# Tuning a nanobody against a bacterial YCII-related protein

The surface this nanobody covers is a patch of helix, loop and strand on a bacterial YCII-related domain-containing protein. It mixes exposed hydrophobic side chains with polar groups and accessible backbone.

Target sequence: MWYLVLSRPLVAREQMMGSLDDHLAWMRSQHDASNVLFSGPTADHSMGIYVIRATSREEAQTVADSDPFHSLGFRNYEMLDWEVHQVMGAGPFSSGEMAFRREMAGGAVT

Starting nanobody: EVQLVESGGGLVQAGGSLRLSCVASGITISNSRTAWYRQPPGNERDWVATIFNGKLKYADSVKGRFTVSRDNAKNTLYLQMNSLEPEDTATYYCWDGKKNIWGQGTLVTVSS

Backbone model:
Amino acid sequence: MWYLVLSRPLVAREQMMGSLDDHLAWMRSQHDASNVLFSGPTADHSMGIYVIRATSREEAQTVADSDPFHSLGFRNYEMLDWEVHQVMGAGPFSSGEMAFRREMAGGAVT
Amino acid sequence: EVQLVESGGGLVQAGGSLRLSCVASGITISNSRTAWYRQPPGNERDWVATIFNGKLKYADSVKGRFTVSRDNAKNTLYLQMNSLEPEDTATYYCWDGKKNIWGQGTLVTVSS
């Protein structure tokens, strides 16, 4: 299952900047471990967005809670259970596309 | 109705101590990320301290002087503030991350 994280600041940007390196290192480790698929800010920088691959919402919440920006109280997040039906280059639900989605998503696709 | 209500703020001289309380109702805070923030007059809100899963974290500006704790039986978050400085003057808010709710705040004024 995919979990969309919408992360918003609780404090001014200046206070977060002292922990930016810790957050980026954490994010790199999540990408390396294949826990996070995509990550980045919105263009206006009002929000951080990332997509977690997990077997349950509780597991995804554990990942999001471990973000230094969340654990240090600089940001809070909203989490959406996201059913990803299409990926660029993967069209409607052919048997090959369903097998591909199942492998990429850990076996949970429609 | 979910509420967080802060108390214990007031006027104190530099070097003094205060203990702030945040009583939660309508939620159980024992498994929540709960935290203290402060907003100095004319400035933006700053993070102060967090308690989550038995771990305590503090902003560098208060480390060694402030202690966050939680009494789960009373559903209450505390902030013990020692060695207060004029720079600690602010409205102090408690926050619960499970419901993303804020208290109304309690004013702390530290005079020199």

Numbering is sequential along each chain, with no antibody scheme applied. All the structures and outcomes here are predicted by a model, and none has been measured.

At the start, the nanobody's framework residues Y37 and W47 cover target L10, V11 and L72 to F74. In CDR1, R33 forms a salt bridge with target D65. In CDR2, F52 and K57 rest on target D65 and L72, respectively, while W95 and N100 in CDR3 meet target N76. Each round mutates the best nanobody so far, called the reference.

## Round 1: W95→F

With W95→F in CDR3, the model finds binding far more likely, and this becomes the reference. Phenylalanine keeps tryptophan's contacts with target L10 and N76, and the backbone of binder G97 gains a hydrogen bond to that asparagine. The smaller ring may let the loop settle closer.

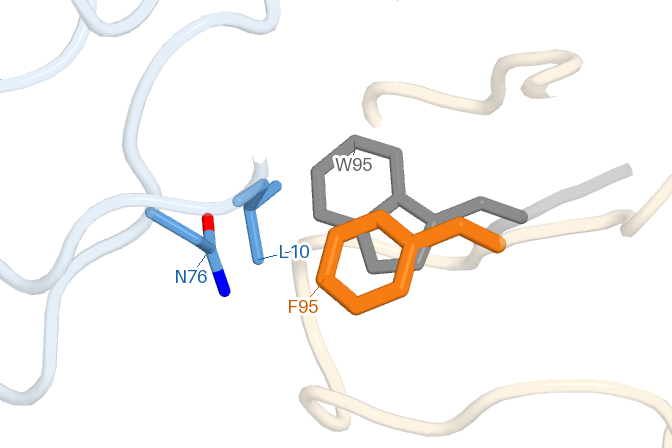
W95→F beside target L10 and N76, with the old side chain gray, the new one orange and target residues blue. Only one of the repeated predictions is pictured each time, with dashes for its possible hydrogen bonds; a bond that most other predictions lack is treated as absent in the text.

## Round 2: F52→Y/K57→R/F95→Y

F52→Y/K57→R/F95→Y is less likely to bind, by the model, and is dropped. The tyrosines add hydrogen bonds to target D65 and N76, and arginine stays against target L72, but binder N100 loses its bond to target N76. The new hydroxyls may not repay the cost of leaving water.

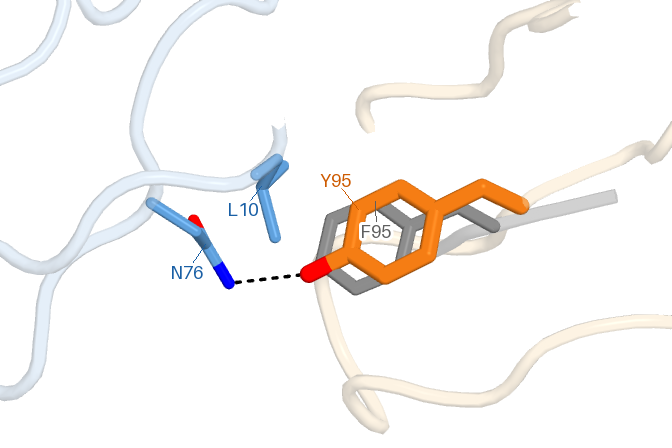
F95→Y beside target L10 and N76.

## Round 3: R33→L

R33→L alone makes predicted binding far less likely. Arginine paired with target D65 and hydrogen-bonded to the backbone there and at H70. Leucine's side chain can do neither, which probably explains why the model finds no reliable pose.

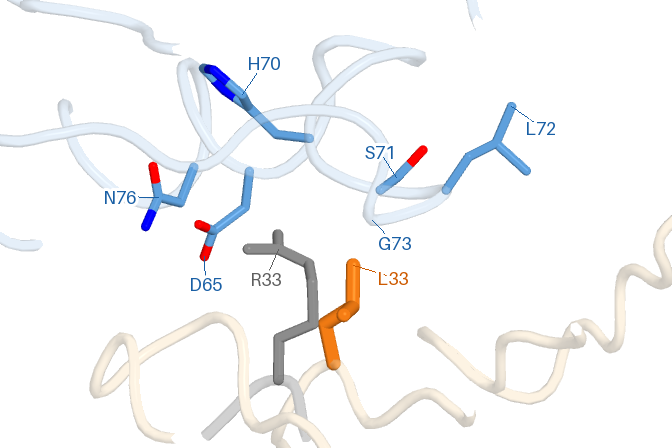
R33→L near target D65, H70 and N76.

## Round 4: R33→E/T50→S/F95→L

The model rates R33→E/T50→S/F95→L about as likely to bind as the reference, which stays. The nanobody sits differently, however. E33 bonds to target S71, S50 in CDR2 touches target L72, and L95 moves from target L10 and N76 to L72. Glutamate would be expected to repel target D65, so the tie does not show that the original pose tolerates it.

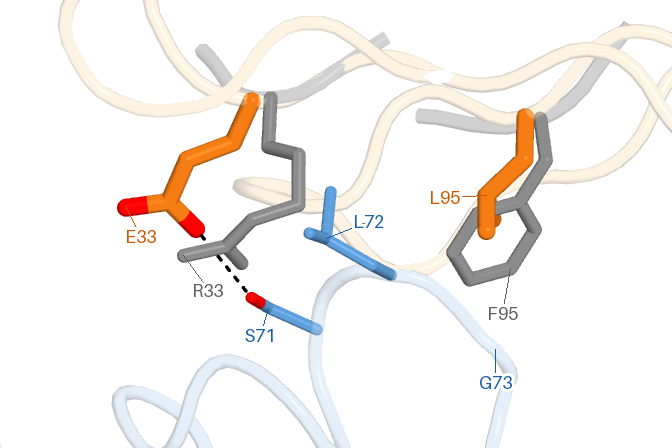
R33→E/F95→L near target S71, L72 and G73, with the old binder laid onto the new pose.

## Round 5: T50→F/F52→D/G97→S

Binding is far less likely with T50→F/F52→D/G97→S, and the model cannot place the variant with confidence. Binder T50 only grazed target S71 to G73, but may lack room for a ring. D52 would put an acid beside target D65, and serine could disturb the backbone bond from G97 to target N76.

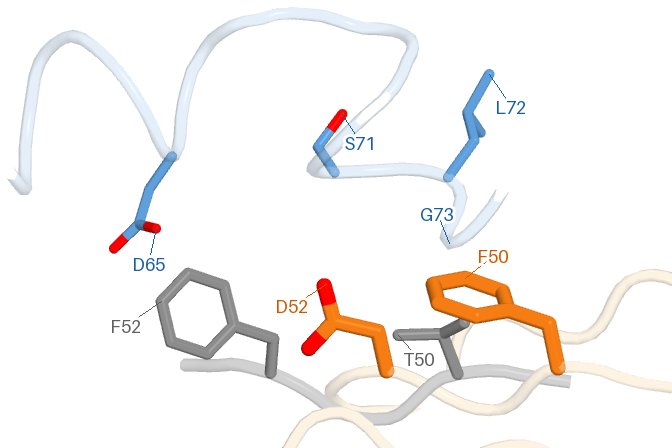
T50→F/F52→D near target D65, S71, L72 and G73.

## Round 6: T50→S/K57→N/N100→K

T50→S/K57→N/N100→K comes out far less likely to bind. Binder K57 lay against target L72, and N100 bonded to target N76. Changing their reach and charge could spoil both contacts, though there is no dependable pose to check.

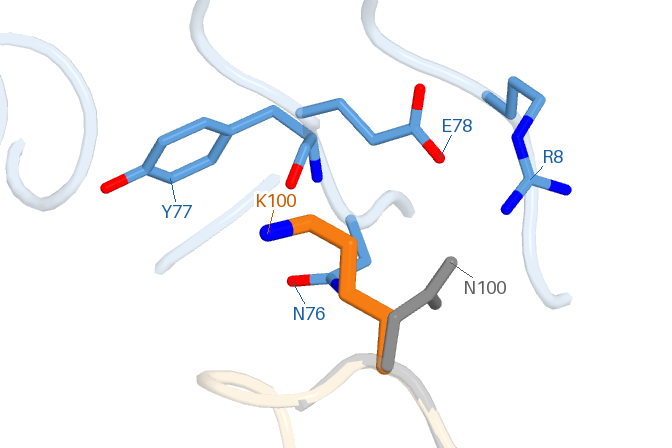
N100→K laid onto the earlier pose, near target R8, N76, Y77 and E78.

## Round 7: R33→Y/T50→P/G97→L

For R33→Y/T50→P/G97→L, the modelled chance of binding falls sharply, and no clear pose emerges. Tyrosine cannot replace the salt bridge to target D65, proline may distort the binder's strand, and leucine may crowd the backbone near target N76.

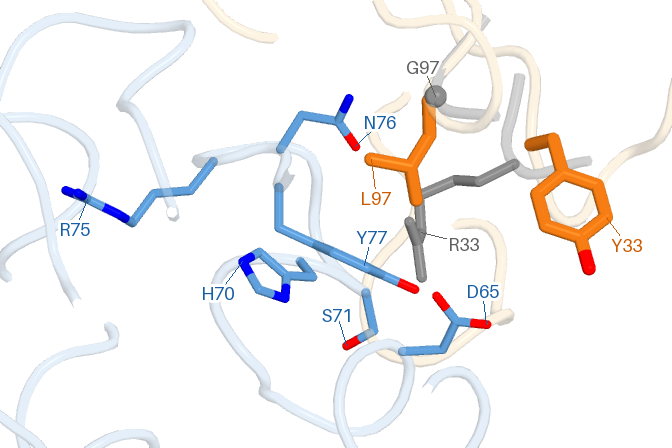
R33→Y/G97→L laid onto the earlier pose, near target D65, H70 and N76.

## Round 8: N53→Q/K98→H

N53→Q/K98→H is more likely to bind, by the model, and both mutations join the reference. Neither old residue held a steady contact. Now Q53 in CDR2, one carbon longer, hydrogen-bonds to target T62, while H98 in CDR3 leans on target Q61 and bonds to D65.

Binder R33 and T50 also gain bonds to target N76 and the S71 backbone, respectively, while W47 loses one to the target's L72 backbone. The wider footprint plausibly explains the gain.

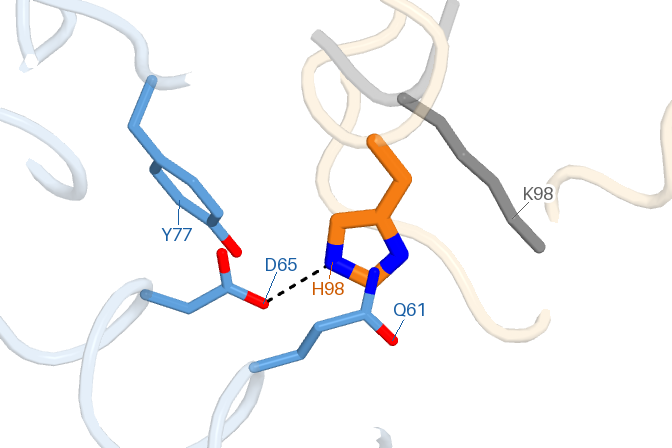
K98→H beside target Q61, D65 and Y77.

## Round 9: R33→S/T50→I/H98→W

R33→S/T50→I/H98→W leaves the nanobody far less likely to bind, with no trustworthy pose. All three old side chains made hydrogen bonds: R33 to target H70 and N76, T50 to target S71, and H98 to target D65. Serine is probably too short to substitute, isoleucine lacks a hydroxyl, and tryptophan may be too bulky.

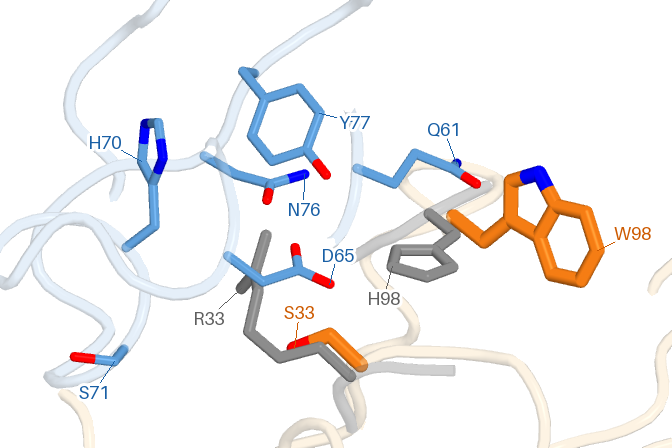
R33→S/H98→W laid onto the earlier pose, near target Q61, D65 and H70.

## Round 10: K57→Y/F95→W/H98→K

By the model, K57→Y/F95→W/H98→K is far less likely to bind. Y57 touches target L72 but loses lysine's bond to S71. W95 still meets target L10 and N76, while K98 lets go of target Q61 and D65. Two of these mutations reverse changes from earlier gains, so the tyrosine cannot be judged separately.

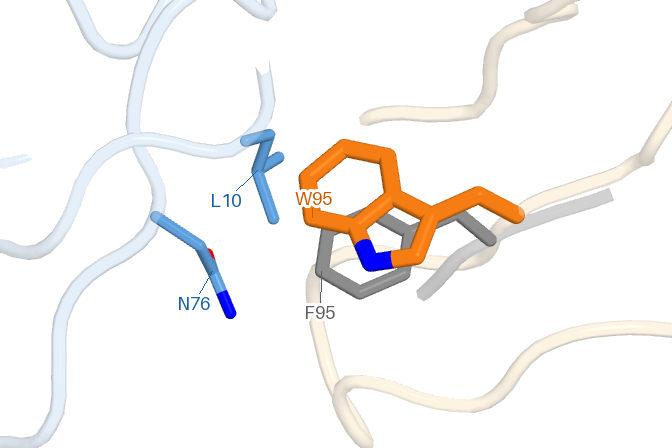
F95→W beside target L10 and N76.

## Round 11: H98→N

On its own, H98→N lowers the predicted likelihood of binding. Asparagine makes no lasting contact where histidine met target Q61 and D65, and binder T50 and Q53 lose their hydrogen bonds, although W47 gains bonds. Histidine's ring seems to offer reach and packing that a small amide lacks.

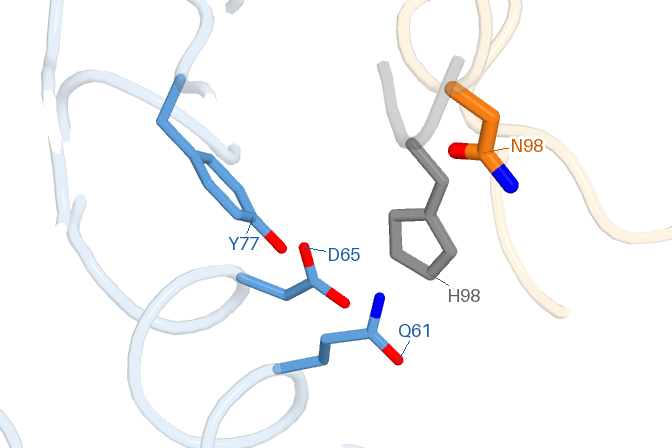
H98→N near target Q61, D65 and Y77.

## Round 12: K57→T/F95→W

The pair K57→T/F95→W is far less likely to bind, and its placement is uncertain. Threonine may be too short to reach target S71 and L72 as lysine did. Tryptophan restores the larger ring that round 1 disfavored beside target L10 and N76.

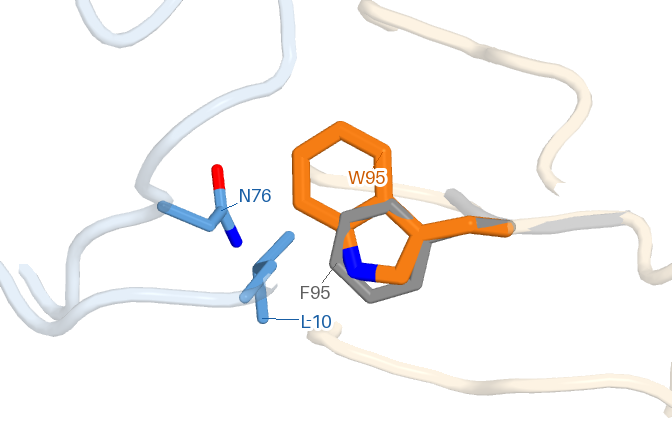
F95→W laid onto the earlier pose, beside target L10 and N76.

## Round 13: R33→L/G97→L/H98→Q

Predicted binding becomes much less likely with R33→L/G97→L/H98→Q, which has no settled pose. It replaces two partners of target D65 and the glycine bonded to target N76. Given round 3, R33→L could be enough to explain this.

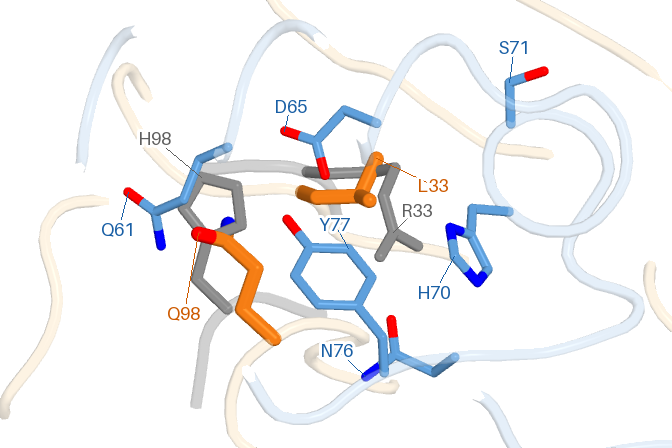
R33→L/H98→Q laid onto the earlier pose, near target Q61, D65 and H70.

## Round 14: R33→M/K57→L

The model judges R33→M/K57→L far less likely to bind and cannot position it reliably. Both replacements are hydrophobic, so the likely costs are the salt bridge to target D65 and the hydrogen bonds to target H70, N76 and S71.

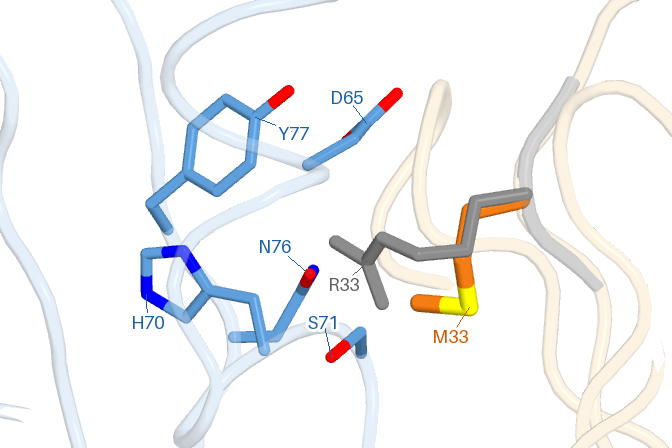
R33→M laid onto the earlier pose, near target D65, H70 and N76.

## Round 15: F95→I/G97→A

F95→I/G97→A makes binding far less likely and yields no convincing pose. Branched isoleucine may fit target L10 and N76 less well than a flat ring, and even alanine's methyl could hinder the backbone bond to that asparagine.

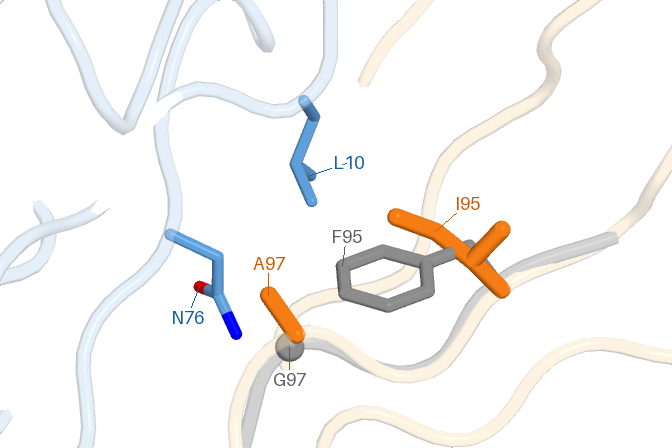
F95→I/G97→A laid onto the earlier pose, beside target L10 and N76.

## Round 16: R33→L/G97→N

With R33→L/G97→N, the nanobody is far less likely to bind, by the model. L33 touches target D65, H70 and S71, while N97 bonds to the backbone of target R75 and Y77. These contacts apparently cannot make up for losing the salt bridge and glycine's bond to target N76.

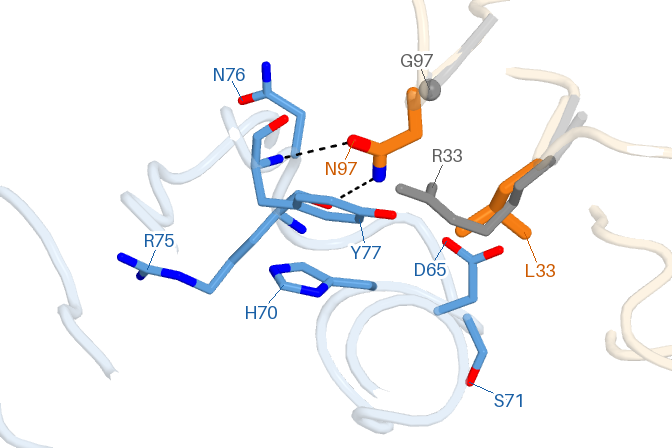
R33→L/G97→N near target D65, H70, R75, N76 and Y77.

## Round 17: R33→Y/F52→I/G97→A

R33→Y/F52→I/G97→A is predicted to be far less likely to bind. It removes the charge facing target D65, the ring against target D65 and S71, and the glycine beside target N76. The pose is unresolved, and any of the three could contribute.

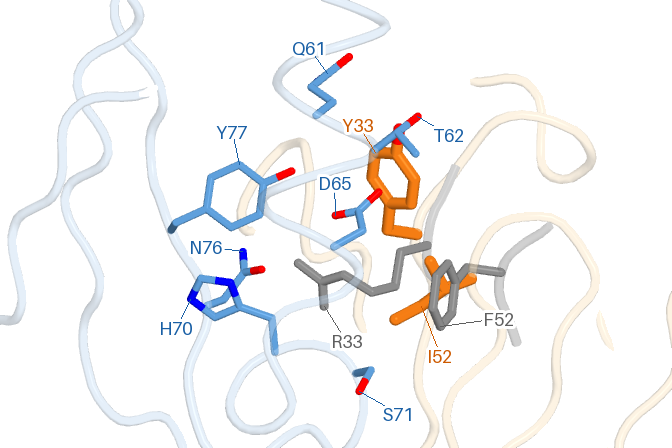
R33→Y/F52→I laid onto the earlier pose, near target D65, H70 and S71.

## Round 18: N31→G/F52→L/K57→Y

The model finds N31→G/F52→L/K57→Y more likely to bind, making it the reference. Position 31 in CDR1 has no steady contact before or after. L52 stays against target D65 but leaves S71, and Y57 covers target S71 and L72 without lysine's hydrogen bond. Binder Q53 also loses its bond to target T62. A ring may suit the target's leucine, but the contacts do not clearly explain the gain.

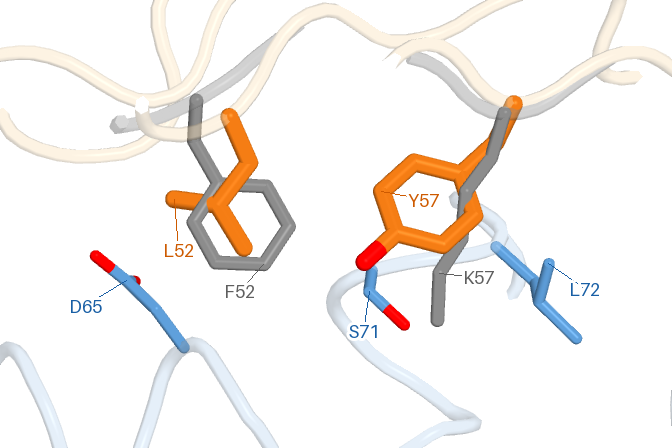
F52→L/K57→Y beside target D65, S71 and L72.

## What this target wants

The best design comes from round 18 and carries N31→G/F52→L/N53→Q/K57→Y/W95→F/K98→H. By the model, it is far more likely to bind than the start, and its interface is confidently predicted.

Final nanobody: EVQLVESGGGLVQAGGSLRLSCVASGITISGSRTAWYRQPPGNERDWVATILQGKLYYADSVKGRFTVSRDNAKNTLYLQMNSLEPEDTATYYCFDGHKNIWGQGTLVTVSS

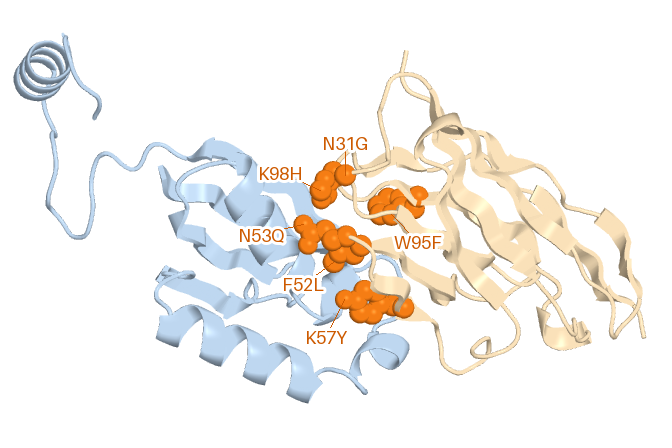
The final complex, with the target pale blue, the binder pale orange and side chains that differ from the start as orange spheres.

Around target D65, the predictions favor arginine at binder position 33 for the salt bridge and histidine at 98 for packing and hydrogen bonding. Against target L10 and N76, they prefer phenylalanine to tryptophan at 95. Single mutations support all three choices.

The best design also keeps G97 and N100 bonded to target N76, and T50 bonded to the target's S71 backbone. It places leucine at 52 and tyrosine at 57 for packing. These positions were only changed in combination, so their individual needs are less certain. Framework Y37 and W47 cover the hydrophobic patch and were never varied.

The predictions argue against uncharged residues at 33, bulkier or nonpolar residues at 50, and any side chain at 97, since every such variant tried was far less likely to bind. They also give little reason to add hydrogen bonds at the expense of existing ones to target D65 and N76.